# A minibinder against a TnsA endonuclease domain

The starting design is a 70-residue minibinder with an acidic N-terminal tail and two helices joined by a loop. Its target is a TnsA endonuclease N-terminal domain-containing protein from Pseudomonadota.

Target: MARRKTSFDEPKVARFLKEGRGVGRCADYKPWLTIQDVPSSGREHRVFSRKTGRIHHLLSDIEWRLFLHLEWCDAVLDIREQFPLDRVITARIADTLGVRHPQDVASKTPLVMTTDFVVDVLRNGQLAVEALAVKPAAELDKRRPLEKLQMERLYWTGKGIPWRIVTEREFQA

Starting design: EEDEEEEEDDGSPEKKRKRLERFKKLLESILELEKEYSSGGVSGFVNKSEKEFIKAAKKRLKKVKKLLKQ

Backbone model:
């Protein structure tokens, strides 16, 4: 039967890589996932950024709110949404943790995991990188989201890059 | 991105216990990185969500430990 538009298989992963997704900075950066690549939730946002010079693809209200804070922060120099993680590394992390690596339901293809934001910041005259994961707070009560978050955390901390989680609670009074 | 969520619903006490023990190890891994993270002096934009992540892991670990005692 026909494969869903948002499904992945190895040819699609190869196509995304050939298109340069996950490569570049500022206006030249292409996110791994755009709004067209995910099932619609009705909460997707396209937002132009003067800071980066491009339209950003934000897949939830929490991502949109966080993006606005990053856009208005003078120390932030670049915002790369839906940043793809190297599957060789995430596969090793999954094995180390004893958890199942994410895979496409239909094809069983290992998915390219993404981090919601990779941010370049200027701190005390030094360029630094931070990785930010976005999750609704309620997802932290579920096992599978915790497994995936820990995989992301180990990925970035293994590169010496700080990783933080952001929930809607950061934006509530 | 679709991902399969595995639910073992056969009622086997042995499989249920193994699943809980793997989850316990994951939760302990999260809490071990909390120690390393604090000593690293990482600064970020917000700190509430990090506290929530750690709190969620601690809460779940207590629950899993209770279930494993049965």

Both binder helices lie against the target's helical stretch from Leu140 to Leu154, and the second also reaches the strand around Ile165. The tail extends toward the target's Arg100, Arg144 and Lys148.

All structures and outcomes here are computational predictions of the interface, not measurements. Each variant is built from, and compared with, the best design so far, called the reference.

## The helices and their connecting loop

The first variant has leucine in place of Phe23, asparagine in place of Ile30 and phenylalanine in place of Ala56. In the target, Phe23 rests against Arg143 and Leu146, Ile30 against Gln150, and Ala56 against Leu140. Predicted binding favors the reference by a wide margin. The variant has no reliable modelled placement. Lost nonpolar packing or crowding at position 56 could be responsible, but the mutations cannot be judged separately.

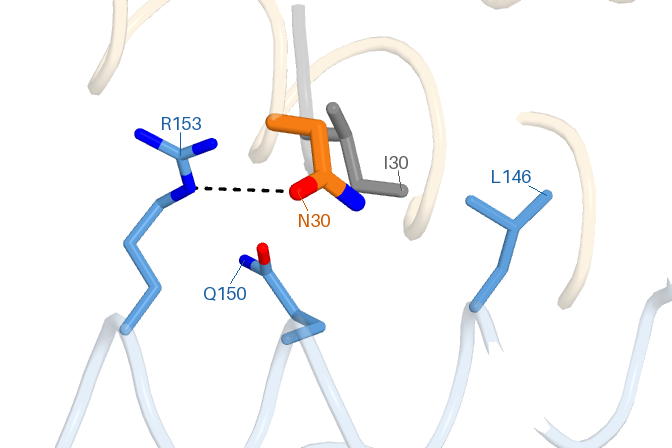
Asparagine in place of Ile30 near the target's Leu146, Gln150 and Arg153, with the old side chain gray, the new one orange and target residues blue. Here and below, any dashes link polar atoms that lie close in one sampled model; some don't hold up in repeat predictions, and the text doesn't count them.

Next come phenylalanine in place of Leu20, tyrosine in place of Phe45 and leucine in place of Glu50. Leu20 and Phe45 only graze the target's Arg143 and Leu70, respectively, while Glu50 forms a salt bridge with its Arg153. After these mutations, the binder is predicted to hold on more loosely. Its position is again uncertain. Leucine cannot form the salt bridge, though either of the other changes might matter too.

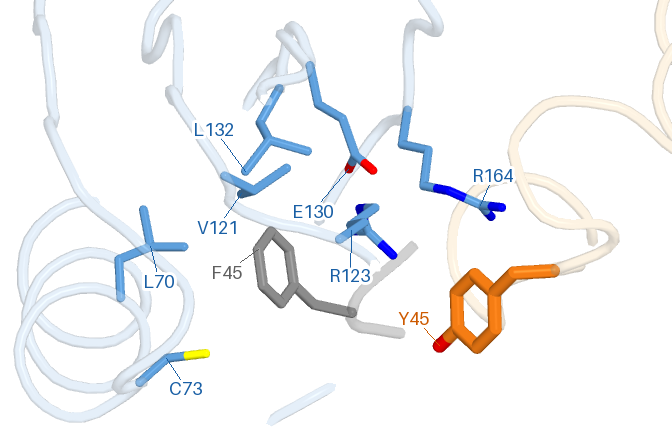
Tyrosine in place of Phe45, laid onto the earlier design's pose, near the target's Leu70, Val121, Leu132 and Arg164.

## The tail and the surrounding contacts

Aspartate in place of Glu1 shortens a residue that brushes the target's Leu33, Pro39 and Leu111. The predicted verdict is no real change. Asp1 lies against the target's Phe8, but the chain end is probably too mobile to contribute much.

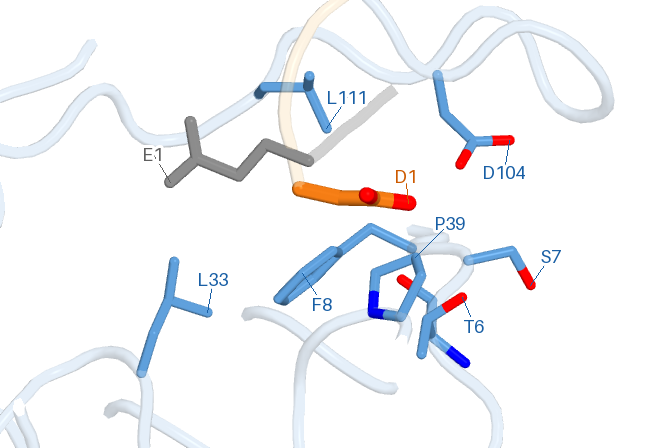
Aspartate in place of Glu1, with the target's Phe8, Leu33, Pro39 and Leu111.

On helix 2, tyrosine in place of Arg60 replaces a hydrogen-bond donor to the backbone of the target's Asp141. Against the reference, the prediction is a tie. Tyr60 bonds to the backbone of the target's Asp141 and Arg143 and lies against Lys142 and Leu146. Helix 1 meanwhile gives up some contacts, which may offset the gain.

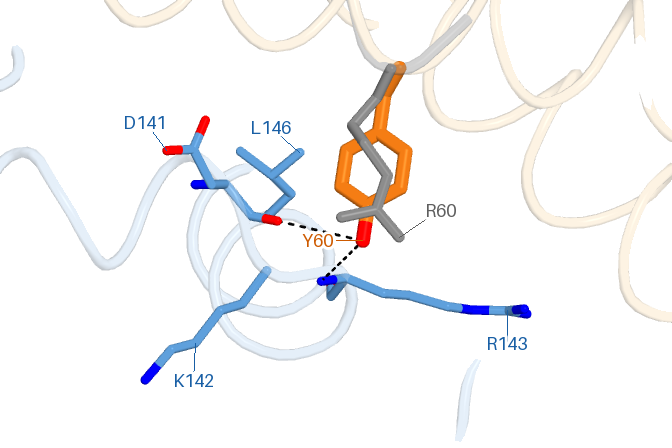
Tyrosine in place of Arg60 beside the target's Asp141, Lys142, Arg143 and Leu146.

Aspartate in place of Glu4 alters a tail residue that forms a salt bridge with the target's Lys108 and bonds through its own backbone to Arg100. The modelled grip is about as tight as before. Asp4 keeps both interactions and adds a hydrogen bond to the target's Gln103, apparently to little effect.

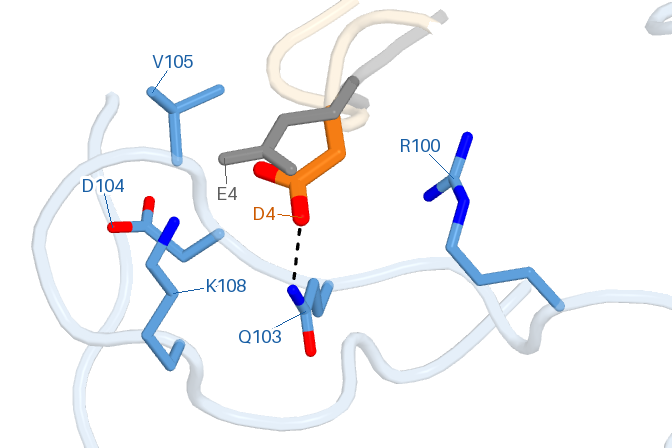
Aspartate in place of Glu4 near the target's Arg100, Gln103 and Lys108.

Another variant combines arginine in place of Tyr37, isoleucine in place of Val46 and asparagine in place of Ser49. Tyr37 bonds to the backbone of the target's Trp163, and Val46 skims Arg164, Val166 and Glu170. Ser49 bonds to the target's Thr167 and Glu170. The expected result is impaired binding. Ile46 gains packing against the target's Leu132 and Arg164, but Arg37 brings positive charge close to that same arginine, and Asn49 loses the bonds to Thr167. Repulsion and the disturbed bonding are both plausible causes.

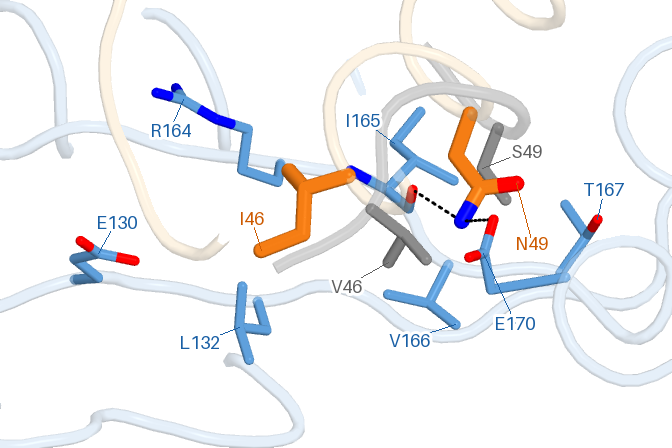
Asparagine in place of Ser49 and isoleucine in place of Val46, with the target's Leu132, Arg164, Thr167 and Glu170.

Leucine in place of Glu4 removes the charge that pairs with the target's Lys108. Variant and reference come out level in predicted binding. Leu4 keeps the backbone bond to the target's Arg100 and nestles against Arg100 and Gln103. The salt bridge seems dispensable, as solvent-exposed ones often are.

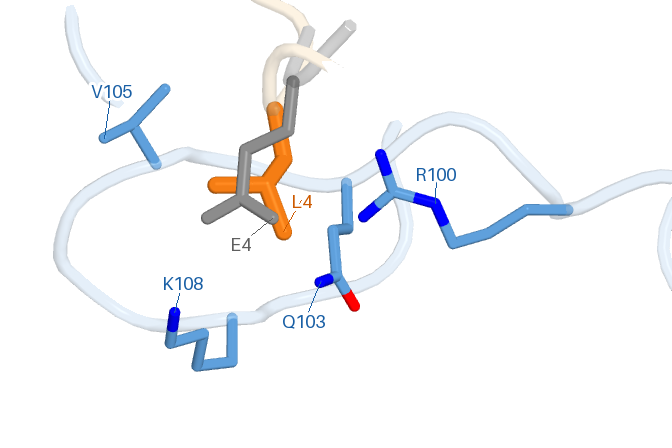
Leucine in place of Glu4 near the target's Arg100, Gln103 and Lys108.

## The helix faces and the nearby tail

Glycine in place of Phe53 removes a ring that sits among the target's Leu146, Leu149, Arg153, Trp163 and Ile165. The binder is then predicted to hold on far more loosely, and no dependable bound arrangement emerges. Glycine would leave this largely hydrophobic pocket empty, and its flexibility may also destabilize helix 2.

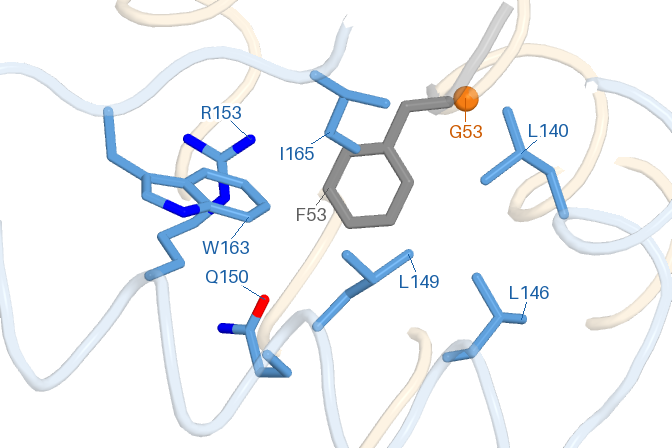
Glycine in place of Phe53, with the target's Leu146, Leu149, Trp163 and Ile165.

Arginine in place of Glu4 reverses the charge facing the target's Lys108. The computed verdict is essentially no change. Arg4 makes only glancing contact with the target's Arg100 and Val105. With acidic, nonpolar and basic residues all faring alike, position 4 appears to contribute little.

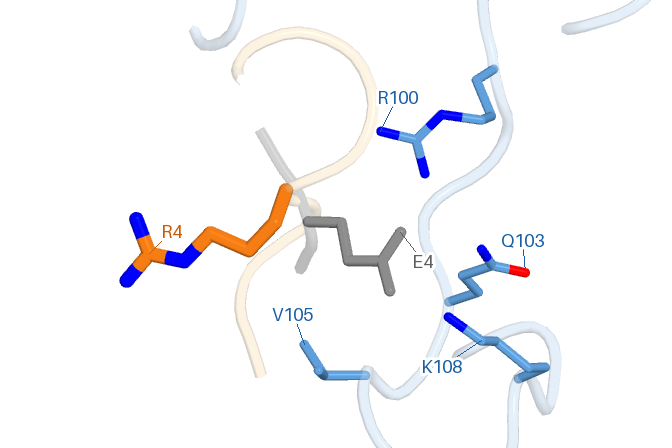
Arginine in place of Glu4 near the target's Arg100, Val105 and Lys108.

Valine in place of Leu26 shortens a helix 1 side chain that touches the target's Leu97, Leu146, Glu147 and Gln150. The predicted advantage goes to the variant, which becomes the reference. Val26 retains only the Glu147 contact, but the binder's Lys25 now lies against the target's Leu97 and bonds to the backbone of Thr96. The smaller side chain may let the helix settle differently, so a residue that touches less can still serve the interface better.

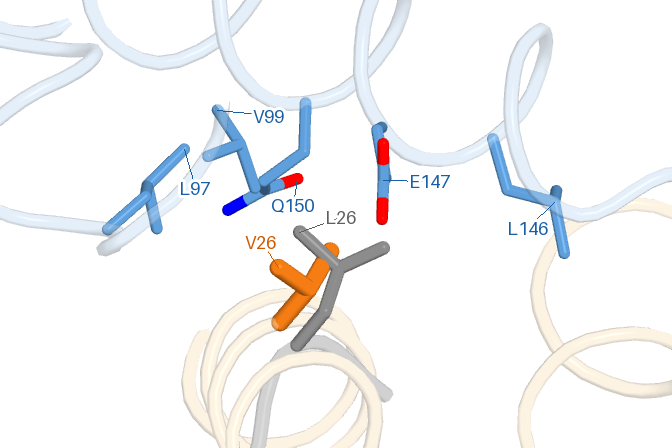
Valine in place of Leu26 among the target's Leu97, Leu146, Glu147 and Gln150.

The following variant has leucine in place of Val26, phenylalanine in place of Glu50 and leucine in place of Phe53. In this reference, Val26 touches the target's Glu147, Glu50 pairs with Arg164, and Phe53 fills its pocket. The modelled hold is looser. Leu26 regains the target's Leu146 and Gln150, but Phe50 hardly reaches Ile165, and Leu53 trades the pocket contacts for Leu140. Reversing the valine mutation, losing the salt bridge and underfilling the pocket may each contribute.

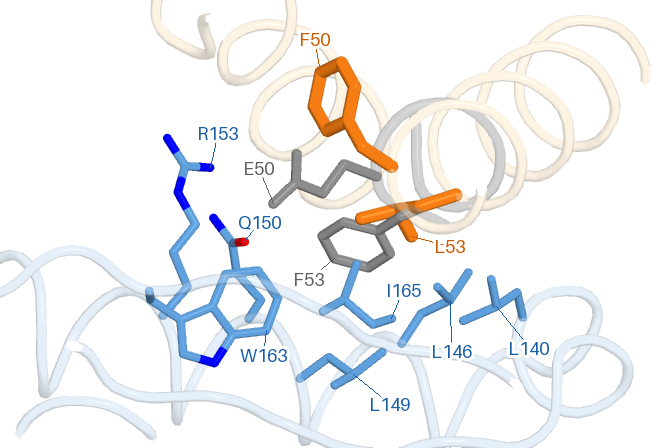
Leucine in place of Phe53 and phenylalanine in place of Glu50, near the target's Leu140, Leu149, Trp163 and Ile165.

Asparagine in place of Phe53 puts a small amide where the ring meets the target's Leu146, Leu149 and Trp163. The prediction is a large impairment, with no trustworthy docked structure. A polar group probably cannot repay the cost of shedding water in such nonpolar surroundings.

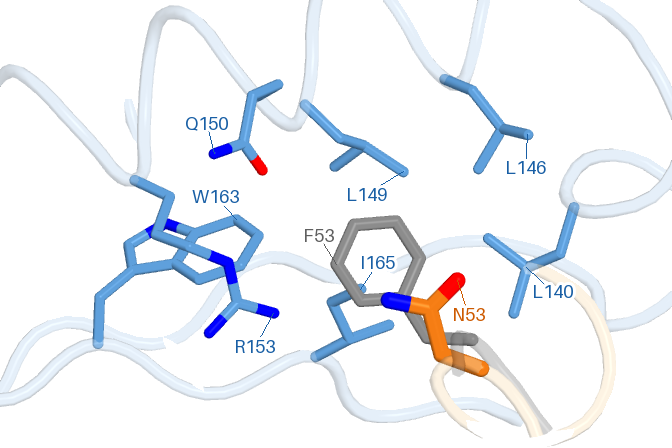
Asparagine in place of Phe53, with the target's Leu146, Leu149, Trp163 and Ile165.

Valine in place of Phe53 offers the same pocket a short hydrophobic side chain. The reference has a large predicted advantage. Val53 touches the target's Leu140 and Ile165 but misses Leu146, Leu149 and Trp163. Hydrophobicity alone seems insufficient without the ring's reach.

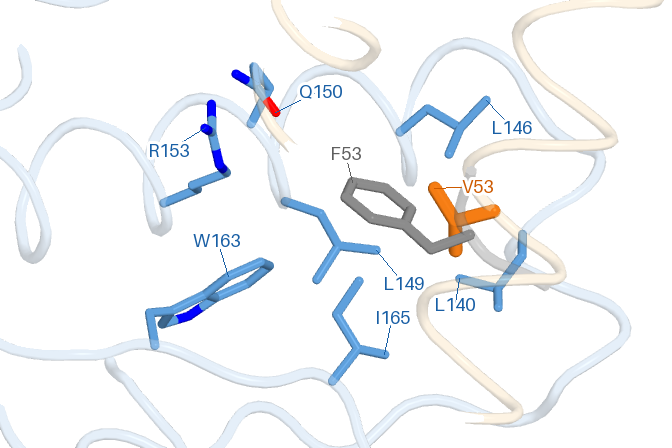
Valine in place of Phe53, with the target's Leu140, Leu149, Trp163 and Ile165.

## The connecting loop and its flanking helices

Serine in place of Val46 changes a loop residue that only skims the target's Glu170. The binder is now predicted to hold on more tightly, and this variant becomes the reference. Ser46 hydrogen-bonds to Glu170, while its backbone bonds to the target's Arg164. A small hydroxyl group likely suits these charged neighbors better than a nonpolar branch does.

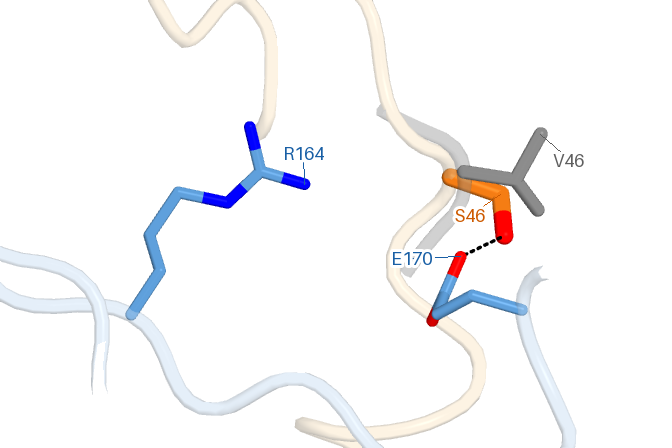
Serine in place of Val46 beside the target's Arg164 and Glu170.

Next are histidine in place of Arg22, aspartate in place of Glu36 and methionine in place of Glu52. Arg22 sits near the target's like-charged Arg143, Glu36 rests on Thr157, and Glu52 forms a salt bridge with Arg169. The expected verdict is little change. His22 makes only faint contact, Asp36 makes none that persists, and Met52 lies against the target's Ala137, Leu140 and Arg169. Reduced repulsion and new packing may balance the losses.

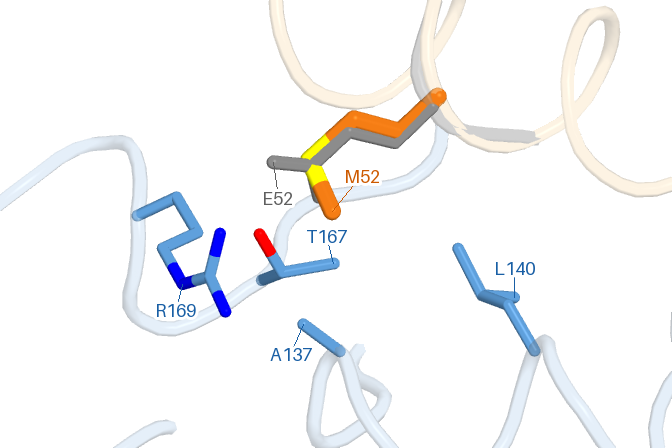
Methionine in place of Glu52 near the target's Ala137, Leu140 and Arg169.

Methionine in place of Arg60 removes the group that bonds to the backbone of the target's Asp141. The computed comparison is a draw. Met60 instead leans on the target's Asp141, Lys142 and Leu146. As with tyrosine, this edge position seems to accept different long side chains.

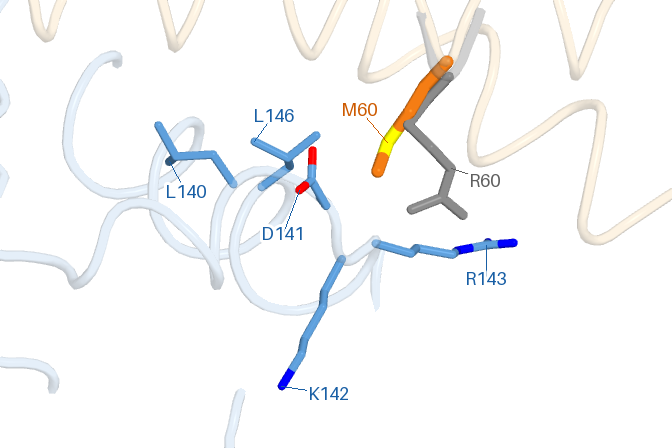
Methionine in place of Arg60 beside the target's Asp141, Lys142 and Leu146.

Valine in place of Phe53 returns, now alongside Ser46, with the reference's ring still seated against the target's Leu146, Leu149 and Trp163. The predicted hold is looser. Val53 reaches only the target's Leu140, and the binder's Ser49 and Ala56 lose packing too. The improved loop apparently cannot make up for an underfilled pocket.

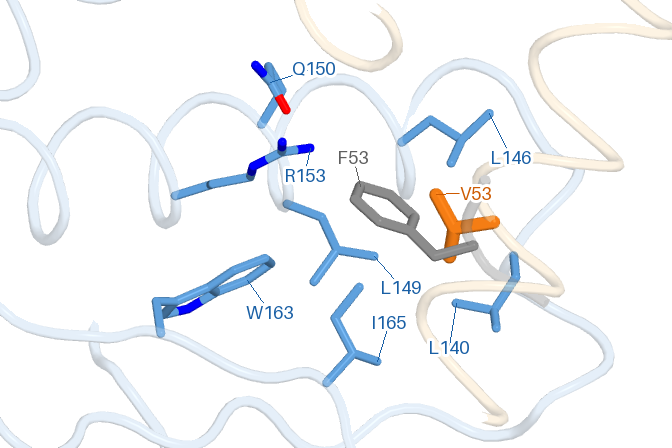
Valine in place of Phe53, with the target's Leu140, Leu146, Leu149 and Trp163.

Another variant carries serine in place of Leu33, proline in place of Val42 and leucine in place of Ser43. Leu33 rests against the target's Arg153 and Leu154, the backbone of Val42 bonds to Glu130, and Ser43 just brushes Cys73. The predicted verdict is improvement, and all three mutations are kept. Ser33 gives up the target's Leu154 but bonds to Gln150. Pro42 lies against the target's Val121 and Arg123, while Leu43 settles among Leu70, Val121, Glu130 and Leu132 and makes a backbone bond to His69. The binder's Phe45 also gains the target's Leu132 and Arg164. The loop plausibly acquires a hydrophobic anchor, although no single mutation can be credited.

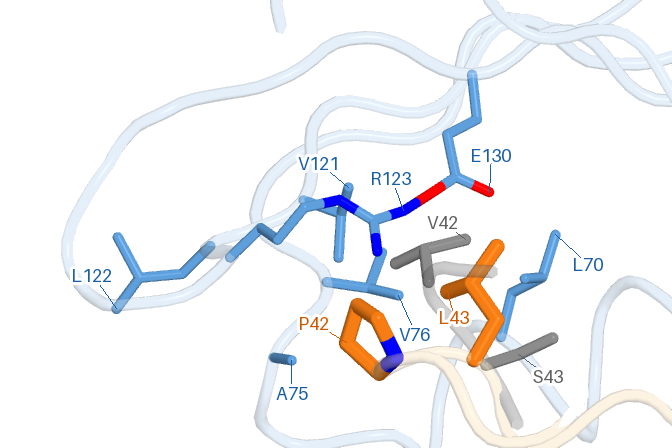
Proline in place of Val42 and leucine in place of Ser43, near the target's Leu70, Val121, Arg123 and Glu130.

## The whole interface

The best design carries Val26, Ser33, Pro42, Leu43 and Ser46. It is predicted to bind far better than the starting design, with a confidently modelled interface.

Final design: EEDEEEEEDDGSPEKKRKRLERFKKVLESILESEKEYSSGGPLGFSNKSEKEFIKAAKKRLKKVKKLLKQ

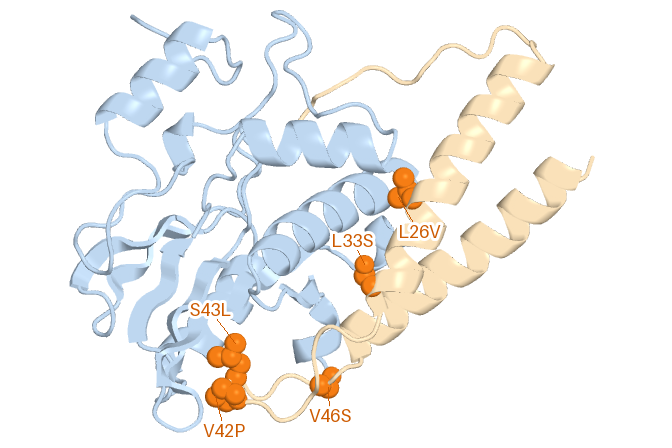
The final complex, with the target pale blue, the binder pale orange and the side chains that differ from the start as orange spheres.

The predictions most clearly favor a large aromatic side chain at binder position 53, where phenylalanine fills the pocket formed by the target's Leu146, Leu149 and Trp163. They prefer valine to leucine at position 26, and a small hydrogen-bonding serine at position 46, beside the target's Arg164 and Glu170. Ser33, Pro42 and Leu43 are favored as a set, with the loop covering the target's patch around Leu70, Val121 and Leu132.

The models also support keeping Ser49 and Glu50 for their polar contacts, though these were changed only alongside other residues. The binder's Asp3 pairs with the target's Arg100, Arg144 and Lys148 in the final model, but its importance is untested. Positions 1, 4 and 60 tolerate the substitutions tried without predicted gain. The changes to avoid are smaller or polar residues at position 53 and, more tentatively, added positive charge near the target's Arg164.